How does a binder hold on to a stretch of β-strand whose backbone offers hydrogen bonds, while the side chains around it mix aromatic rings with charges of both signs? That is the problem posed by this site on DecR, a bacterial DNA-binding transcriptional activator. The binder is a nanobody, and each design is compared with the baseline, the best variant up to that point. All structures and binding outcomes here are computed predictions, with no affinity measurement behind them.

The target sequence is: MAKHDAASEPLDKFDRAILDLVQRDNTTPLRLMAEQVNLSTAAVQRRIKRMEERGVITGNVAIVDPTAVGRPITIIVEVMAERTSIEALEAMKAHFAVPEVQQCYYVTGEVDFVLVLTVASMQEYQALARRLFAENANVTWFKTIVALDRVKVGLDVPSMPGH

The starting nanobody is: EVQLVESGGGVVQPGGSLRLSCAASGFTHPIHENFWYRQAAGIERELIASIDDGGSIKYVDSVKGRFTISRDNSENTMYLQMNSLRAEDTGLYYCTALEQLYETAFLSEFILYWGQGTLVTVSS

Predicted structure:
């Protein structure tokens, strides 16, 4: 499903300023956003709605500290696949789409996938790695890298030119 | 060069038995776990049995009680004893090995190897 319409209008400076505000705090009152970007509250609300409809804003969710919810271990996994046909890769992407996998990337370079997982224990990870990688008929190699610290983790995207 | 060579497949009547072998050579690191898979025509490969380096064994329900996986570390050979064979057991049987190349407290690395497969046909 394509969420970005290449034929639609590009984001203007007001859209980008709104995106910066909502990415820092999506609970910022519309009135305060409107003051900061020099638009009416109705104009800000209309622009946010349009960006949601066009797929520029893809979600509105809370960000949770994994440690606070009992998942203190972050693991990076590198994976090599045997078959790289479209169908085989789509099957792998679907197989990796489990709650413990926080991020999954199909990448260039020496490996095919890089995953970021959050788990409660190494025992949980061992069971998960068995299901996702060791028992996966299309996996030829995988490497587990345990993160010692989550130095900077986020999904915010700079939207202003030169930022 | 790492090799896994299956043998022991063949044609057998329903209710019969076969013993598959998987000879491993060329590994320079410990094998963490071995698996048997099978693939019937038109179906994806199915994991049916596993044995890890501690001797822990698992089976899929459809073969439990009929198939027995074992390993002879002195000969680097894994076996699958298949008893009470049924028509639905027909397929190409593969052995695999999960080689553990590297492990520290916070880093591990594995390679998976596949054999070429041995054909089992159960028909009257």
């Amino acid at each position: 499903m394509a969420k970005h319409d290449a034929a639609s209008e590009p984001l203007d400076k007001f859209d980008r300023a709104i995106l910066d505000l909502v990415q820092r705090d999506n609970t910022t009152p519309l009135r305060l956003m409107a003051e900061q970007v020099n638009l009416s509250t109705a104009a800000v609300q209309r622009r946010i709605k349009r960006m949601e409809e066009r797929g520029v804003i893809t979600g509105n969710v809370a960000i949770v500290d994994p440690t606070a919810v009992g998942r203190p271990i972050t693991i990076i996994v590198e994976v090599m696949a045997e078959r790289t046909s479209i169908e085989a890769l789509e099957a792998m992407k679907a197989h990796f789409a489990v709650p413990e996998v926080q991020q999954c990337y199909y990448v260039t370079g020496e490996v095919d996938f890089v995953l970021v997982l959050t788990v409660a224990s190494m025992q949980e990870y061992q069971a998960l790695a068995r299901r996702l990688f060791a028992e996966n008929a299309n996996v030829t190699w995988f490497k587990t890298i345990v993160a010692l610290d989550r130095v900077k983790v986020g999904l915010d995207v700079p939207s202003m030119p030169g930022h | 060069e790492v090799q896994l060579v299956e043998s022991g497949g063949g044609v057998v009547q329903p209710g019969g038995s076969l013993r598959l072998s998987c000879a491993a050579s060329g590994f320079t690191h410990p094998i963490h776990e071995n698996f048997w898979y099978r693939q019937a025509a038109g179906i994806e490969r199915e994991l049916i049995a596993s044995i890890d380096d501690g001797g822990s064994i698992k089976y899929v329900d459809s073969v439990k009680g009929r198939f027995t996986i074992s390993r002879d570390n002195s000969e680097n050979t894994m076996y699958l004893q298949m008893n009470s064979l049924r028509a639905e057991d027909t397929g190409l049987y593969y052995c695999t090995a999960l080689e553990q190349l590297y492990e520290t407290a916070f880093l591990s690395e594995f390679i998976l190897y596949w054999g070429q497969g041995t054909l089992v046909t159960v028909s009257s």

Numbering runs sequentially along each chain and follows no antibody scheme. In the starting model, the binder's third complementarity-determining region (CDR3) lies alongside the target strand, with Phe106, Ser108, Phe110 and Leu112 pairing backbone to backbone with target Val146, Thr144, Phe142 and Thr140. CDR1, CDR2 and framework residues meet a neighbouring target helix that carries Arg130 and Glu135.

Does p.Phe35Tyr/p.Ser108Tyr leave binding unchanged, given that Phe35 in CDR1 rests against target Glu135 and Ser108 hydrogen-bonds to target Thr144?

No, predicted binding goes down. The variant cannot be placed reliably on the target, so its contacts are unknown. Both side chains grow and might crowd the interface, but their effects cannot be separated.

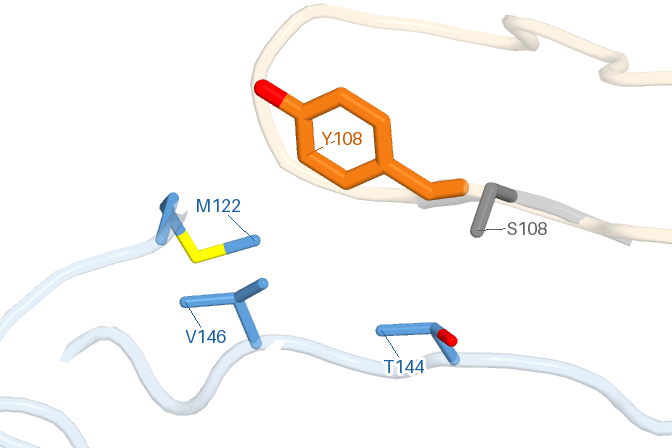
The change p.Ser108Tyr near target Met122, Thr144 and Val146, with the old side chain gray, the new one orange and target residues blue. Throughout, dashed lines are the polar contacts of just the one model drawn; some don't hold up in repeat predictions, and the text doesn't count them.

Does p.Ser50Glu/p.Leu112Thr make the binder stick better? Ser50 in CDR2 hydrogen-bonds to target Arg130, and Leu112 nestles among target Ala134, Val139, Thr140 and Phe142.

No, it makes predicted binding worse, and no dependable complex emerges. Glutamate could in principle pair with the arginine, but it may fit poorly, or the more polar threonine may suit a largely nonpolar patch less well.

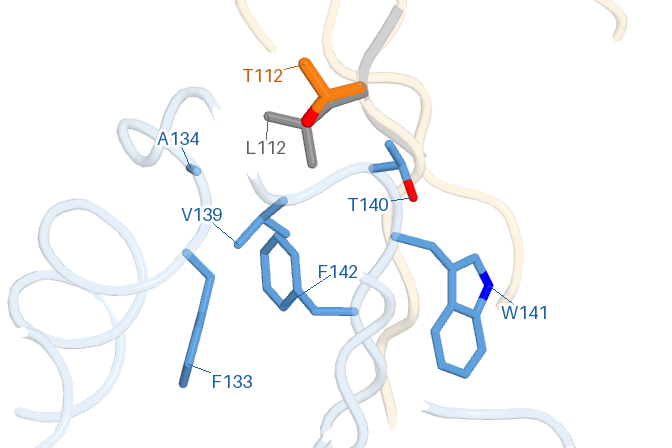
The change p.Leu112Thr, laid onto the earlier design's pose, among target Ala134, Val139, Thr140 and Phe142.

Would you expect p.Glu109Val to help the binder engage, when Glu109 in CDR3 hydrogen-bonds to target Trp141 and lies against both that ring and target Lys143?

No, it is predicted to hinder engagement. The new binding geometry is uncertain, but this change stands alone and so accounts for the loss. Valine probably falls short because it has neither glutamate's reach nor its hydrogen-bonding tip.

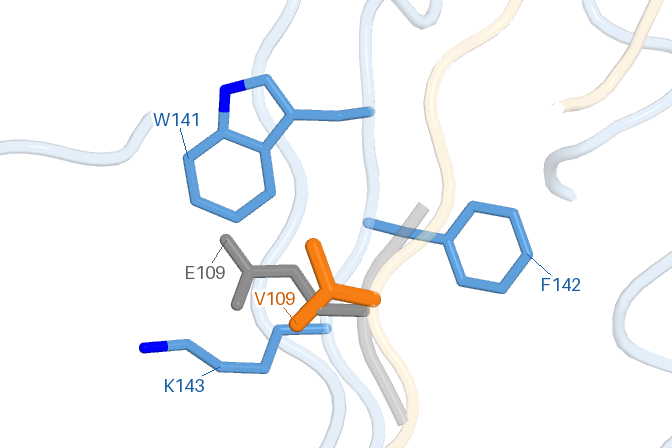
The change p.Glu109Val beside target Trp141, Phe142 and Lys143.

If the binder carried p.Phe110Met/p.Ile111Leu, altering CDR3 residues that touch target Phe142 and Trp141 respectively, would binding get stronger?

No, it is expected to weaken instead, with no trustworthy arrangement to inspect. Both replacements remain hydrophobic, which suggests that shape also matters at one or both positions.

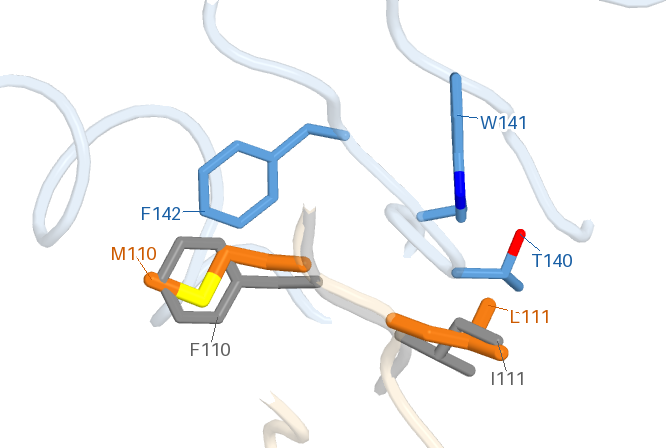
The changes p.Phe110Met/p.Ile111Leu beside target Thr140, Trp141 and Phe142.

Good or bad for binding: p.Lys58Glu/p.Phe110Val? Lys58 in CDR2 holds its positive charge near target Arg130, while Phe110 leans on target Phe142.

Bad, according to the prediction. Reversing the charge looks attractive on paper, but any benefit fails to show alongside the smaller side chain at 110. The model does not settle on a placement, so neither change can be singled out.

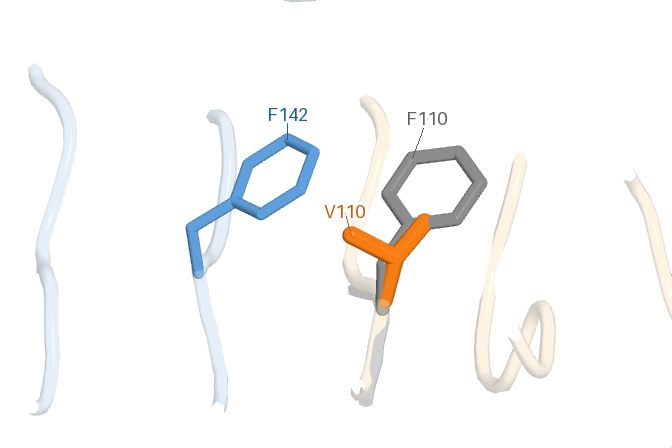
The change p.Phe110Val, laid onto the earlier design's pose, beside target Phe142.

Does p.Ile111Arg, which replaces a CDR3 isoleucine lying against target Trp141, leave binding unchanged?

No, predicted binding goes up, and Arg111 joins the baseline. It touches the same tryptophan, so the contacts alone do not explain the gain. Arginine may suit the spot because its long chain and flat, charged end can lie along an aromatic ring while remaining comfortable in water.

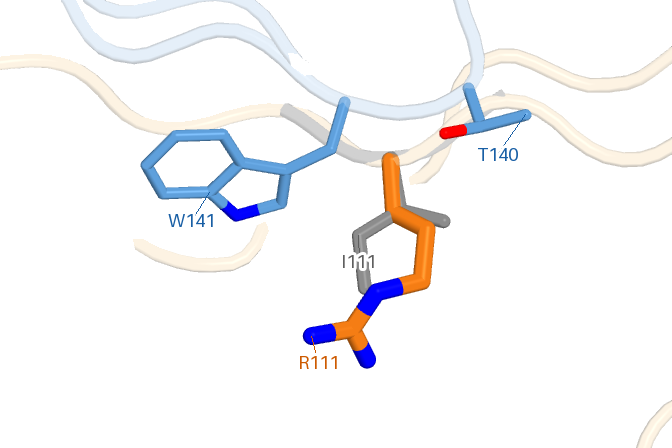
The change p.Ile111Arg beside target Thr140 and Trp141.

Does the binder stick better with p.Glu33Ile/p.Tyr102Arg? Glu33 in CDR1 forms a salt bridge with target Arg130, whereas Tyr102 in CDR3 has no consistent partner on the target.

No, modelled binding is worse. Neither new residue keeps a hold on the target. Binder Asp52 takes up a salt bridge with target Arg130, and binder Leu107 loses touch with target Ile145. The pair may disturb how CDR3 sits, though which change is responsible is unclear.

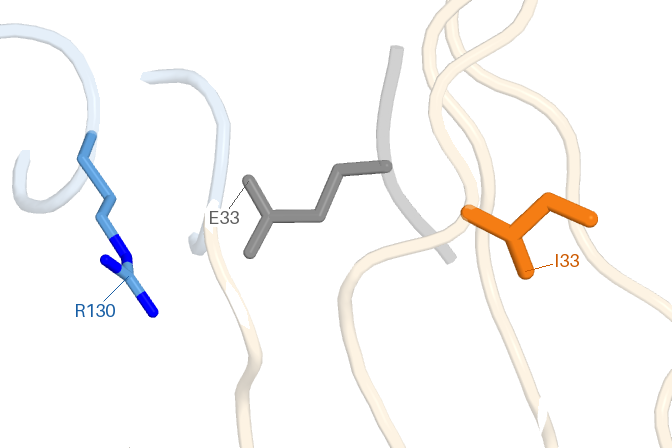
The change p.Glu33Ile beside target Arg130.

Would you expect p.Glu33Tyr/p.Phe110Ile to help, given that it replaces both the glutamate paired with target Arg130 and the ring resting on target Phe142?

No, it is predicted to hinder engagement severely, leaving no credible bound position. A bulky ring at 33 or a branched side chain at 110 could fit badly, but there are no reliable contacts to decide between them.

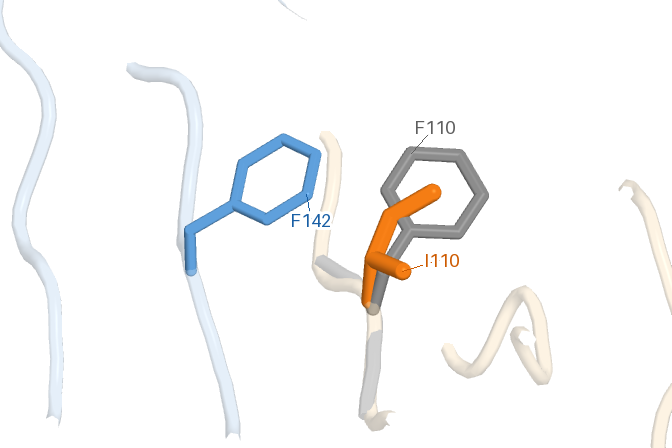
The change p.Phe110Ile beside target Phe142.

If the binder carried p.Glu33Ile/p.Glu99Val, would binding get stronger? Glu33 bridges to target Arg130, and Glu99 in CDR3 makes no lasting target contact.

Yes, it is predicted to get stronger, and both changes enter the baseline. Ile33 lies against target Arg130, while Val99 has no regular partner. In the binder's framework, Tyr37 gains contact with target Ala137, and Arg45 forms a salt bridge with target Glu82 while nearing the like-charged target Arg83. Binder Leu112 loses touch with target Ala134 and Phe142. Since Ile33 also appears in a losing design, the accompanying change matters, and Val99 may help by altering how the loop sits.

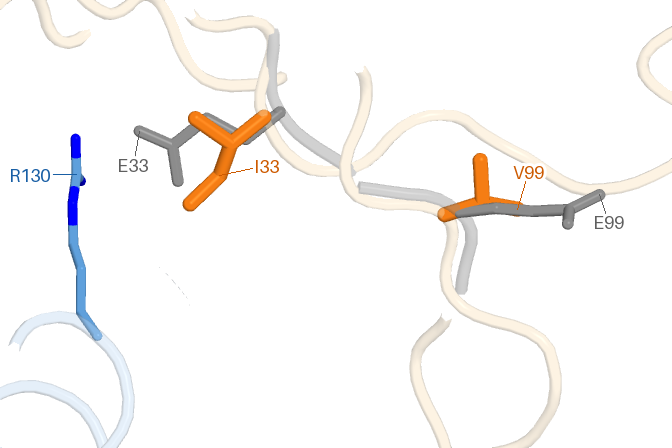
The changes p.Glu33Ile/p.Glu99Val with target Arg130.

Good or bad for binding: p.Phe35Arg/p.Ser108Leu? In this baseline Phe35 covers target Ala134 and Glu135, and Ser108 still hydrogen-bonds to target Thr144.

Very bad, in the prediction, and the binder's placement becomes uncertain. Arginine might seem a natural partner for the target glutamate, but it gives up the ring's nonpolar face, while leucine removes a hydroxyl and adds bulk. Either could be costly.

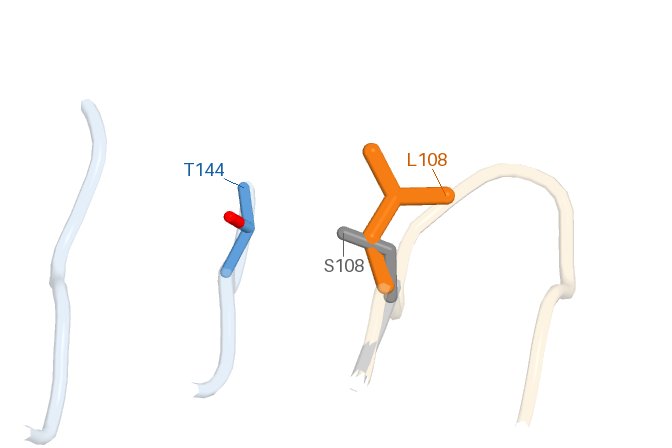
The change p.Ser108Leu beside target Thr144.

Does p.Phe35Ile/p.Leu101Gly leave binding unchanged, when Phe35 sits on target Ala134 and Glu135 and Leu101 in CDR3 only grazes target Trp141?

No, predicted binding drops sharply, and no convincing complex forms. Isoleucine may cover the helix less well than a flat ring, and glycine may make CDR3 too flexible.

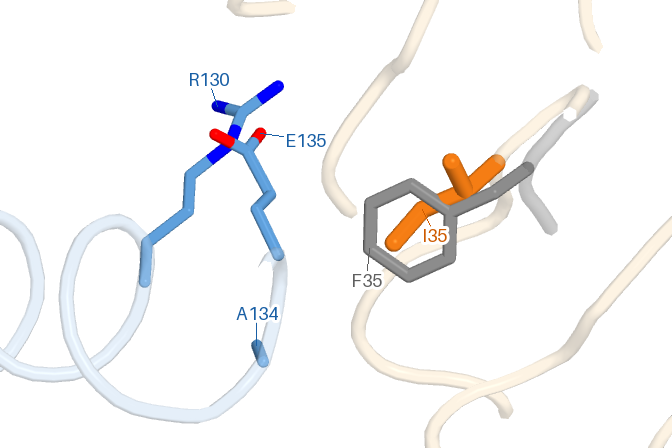
The change p.Phe35Ile near target Arg130, Ala134 and Glu135.

Does p.Phe110Val/p.Leu112Ala make the binder stick better? Phe110 touches target Phe142, Leu112 touches target Val139 and Thr140, and both pair with the target backbone.

No, predicted binding stays roughly where it was, and the baseline is kept. Both backbone hydrogen bonds survive, with Val110 against target Phe142 and Ala112 against target Thr140. The contact with target Val139 goes, as does the one between binder Leu98 and target Phe142. This baseline seems to tolerate these smaller side chains while the strand pairing holds.

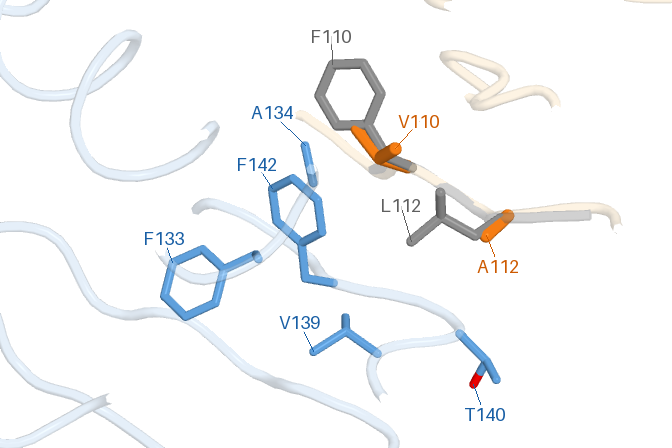
The changes p.Phe110Val/p.Leu112Ala among target Phe133, Ala134, Val139, Thr140 and Phe142.

Would you expect p.Phe35Tyr/p.Ser108Glu to aid engagement, starting from a ring on target Ala134 and Glu135 and a serine bonded to target Thr144?

No, it should hinder engagement greatly, by the prediction. Tyr35 touches the same helix residues, and Glu108 keeps the backbone bond to target Thr144 but loses serine's additional hydrogen bond. That loss is a plausible cause, although the tyrosine hydroxyl may carry its own cost.

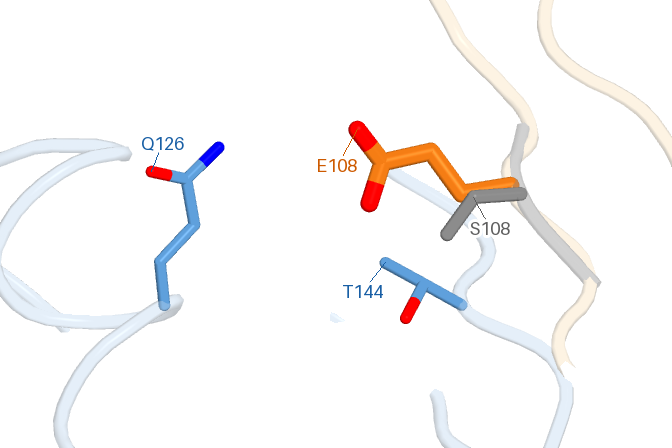
The change p.Ser108Glu near target Gln126 and Thr144.

Would binding get stronger with p.Lys58Tyr/p.Glu109Leu? Lys58 touches target Arg130 despite their like charges, and Glu109 lies against target Trp141 and Lys143, hydrogen-bonding to the former.

No, it is predicted to weaken a great deal. Tyr58 has no stable target contact, Leu109 keeps both neighbours but loses the hydrogen bond, and binder Leu98 parts from target Phe142. Together with the valine result, this suggests that nonpolar contact alone is not enough at 109, though the change at 58 may contribute.

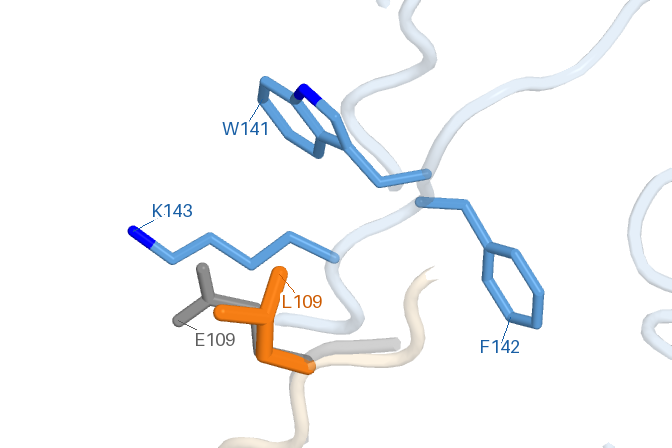
The change p.Glu109Leu beside target Trp141, Phe142 and Lys143.

Good or bad for binding: p.Asn34Met/p.Gln100Leu, at CDR1 and CDR3 positions that have no steady contact with the target?

Good, as computed, and both changes pass into the baseline. Neither new residue engages the target, and the salt bridge from binder Arg45 to target Glu82 disappears, so the contacts do not explain the gain. One or both may improve packing within the nanobody itself.

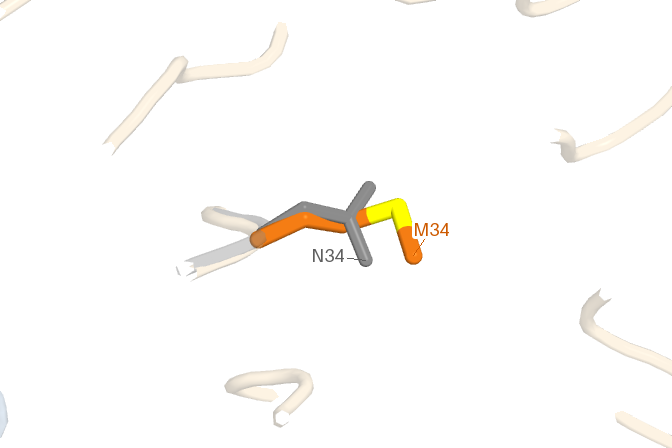
The change p.Asn34Met, with no target residue close enough to be drawn.

Does p.Phe106Val/p.Phe110Leu leave binding unchanged? Phe106 rests on target Val146 and Leu148, Phe110 rests on target Phe142, and both take part in the backbone pairing.

No, modelled binding falls steeply. Val106 merely brushes target Leu148. Leu110 touches target Tyr125, Gln126 and Phe142, with a backbone hydrogen bond to target Thr144. Both original backbone pairings are gone, which suggests that CDR3 has slipped out of alignment.

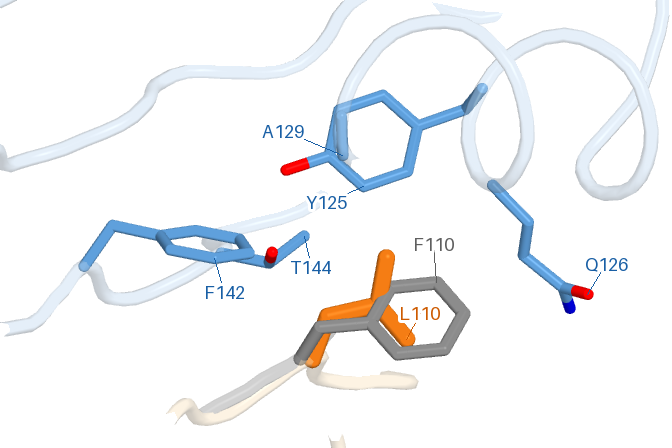
The change p.Phe110Leu, with the old binder laid onto the new pose, near target Tyr125, Gln126, Ala129, Phe142 and Thr144.

Does p.Phe35Tyr/p.Ser108Leu make the binder stick better, where Phe35 meets target Ala134 and Glu135 and Ser108 hydrogen-bonds to target Thr144?

No, it makes predicted binding far worse. Tyr35 retains the helix contacts, while Leu108 keeps only the backbone bond. Glutamate at 108 loses the same interaction, which hints that the serine hydroxyl matters, but both designs also carry Tyr35 and that could equally be the cause.

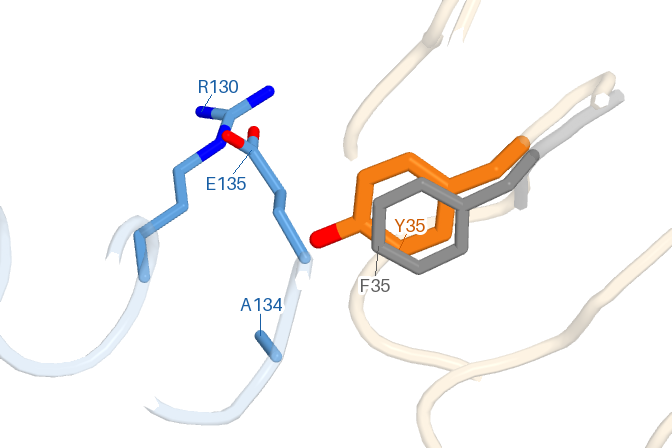
The change p.Phe35Tyr near target Arg130, Ala134 and Glu135.

Would you expect p.Phe110Lys to help the binder engage, given that Phe110 both lies against target Phe142 and pairs with its backbone?

No, it is predicted to be a major hindrance, and the binder has no well-defined position. The likely reason is that lysine brings a charge into a largely nonpolar contact, where shedding water is expensive.

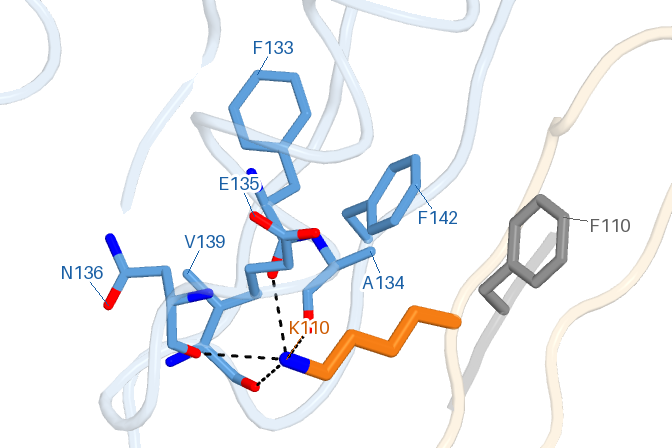
The change p.Phe110Lys near target Phe133, Ala134, Val139 and Phe142.

Which design comes out best overall? It is the one carrying p.Glu33Ile/p.Asn34Met/p.Glu99Val/p.Gln100Leu/p.Ile111Arg, which is predicted to bind far better than the start and has a confidently modelled interface.

Its sequence is: EVQLVESGGGVVQPGGSLRLSCAASGFTHPIHIMFWYRQAAGIERELIASIDDGGSIKYVDSVKGRFTISRDNSENTMYLQMNSLRAEDTGLYYCTALVLLYETAFLSEFRLYWGQGTLVTVSS

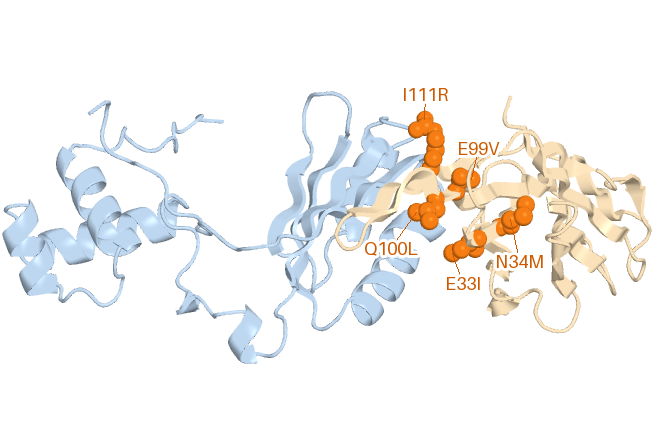
The whole final complex, with the target pale blue, the binder pale orange and the side chains that differ from the start as orange spheres.

What, then, does this target want from a binder? The predictions favor a CDR3 whose positions 106, 108, 110 and 112 pair with the target strand's backbone. Along it they favor phenylalanine at 106, a small hydrogen-bonding serine at 108, glutamate at 109 for target Trp141, and nonpolar side chains at 110 and 112, where valine and alanine together are tolerated in one background. Arginine is preferred to isoleucine at 111, although it is not among the final model's steady contacts.

Against the target helix, the favored binder places Phe35 on Ala134 and Glu135, Ile33 and Ser50 at Arg130, and Lys58 in a salt bridge with Glu135. Binder Leu98 touches target Ala134 and Phe142, and framework Tyr37 and Trp114 cover target Ala137. Hydrophobic residues at binder positions 34, 99 and 100 accompany predicted gains, though none is tested alone.

The predictions argue most directly against lysine at 110 and valine at 109. With less certainty, because the changes come in pairs, they also argue against replacing binder Phe35, Lys58 or Phe106, or enlarging Ser108.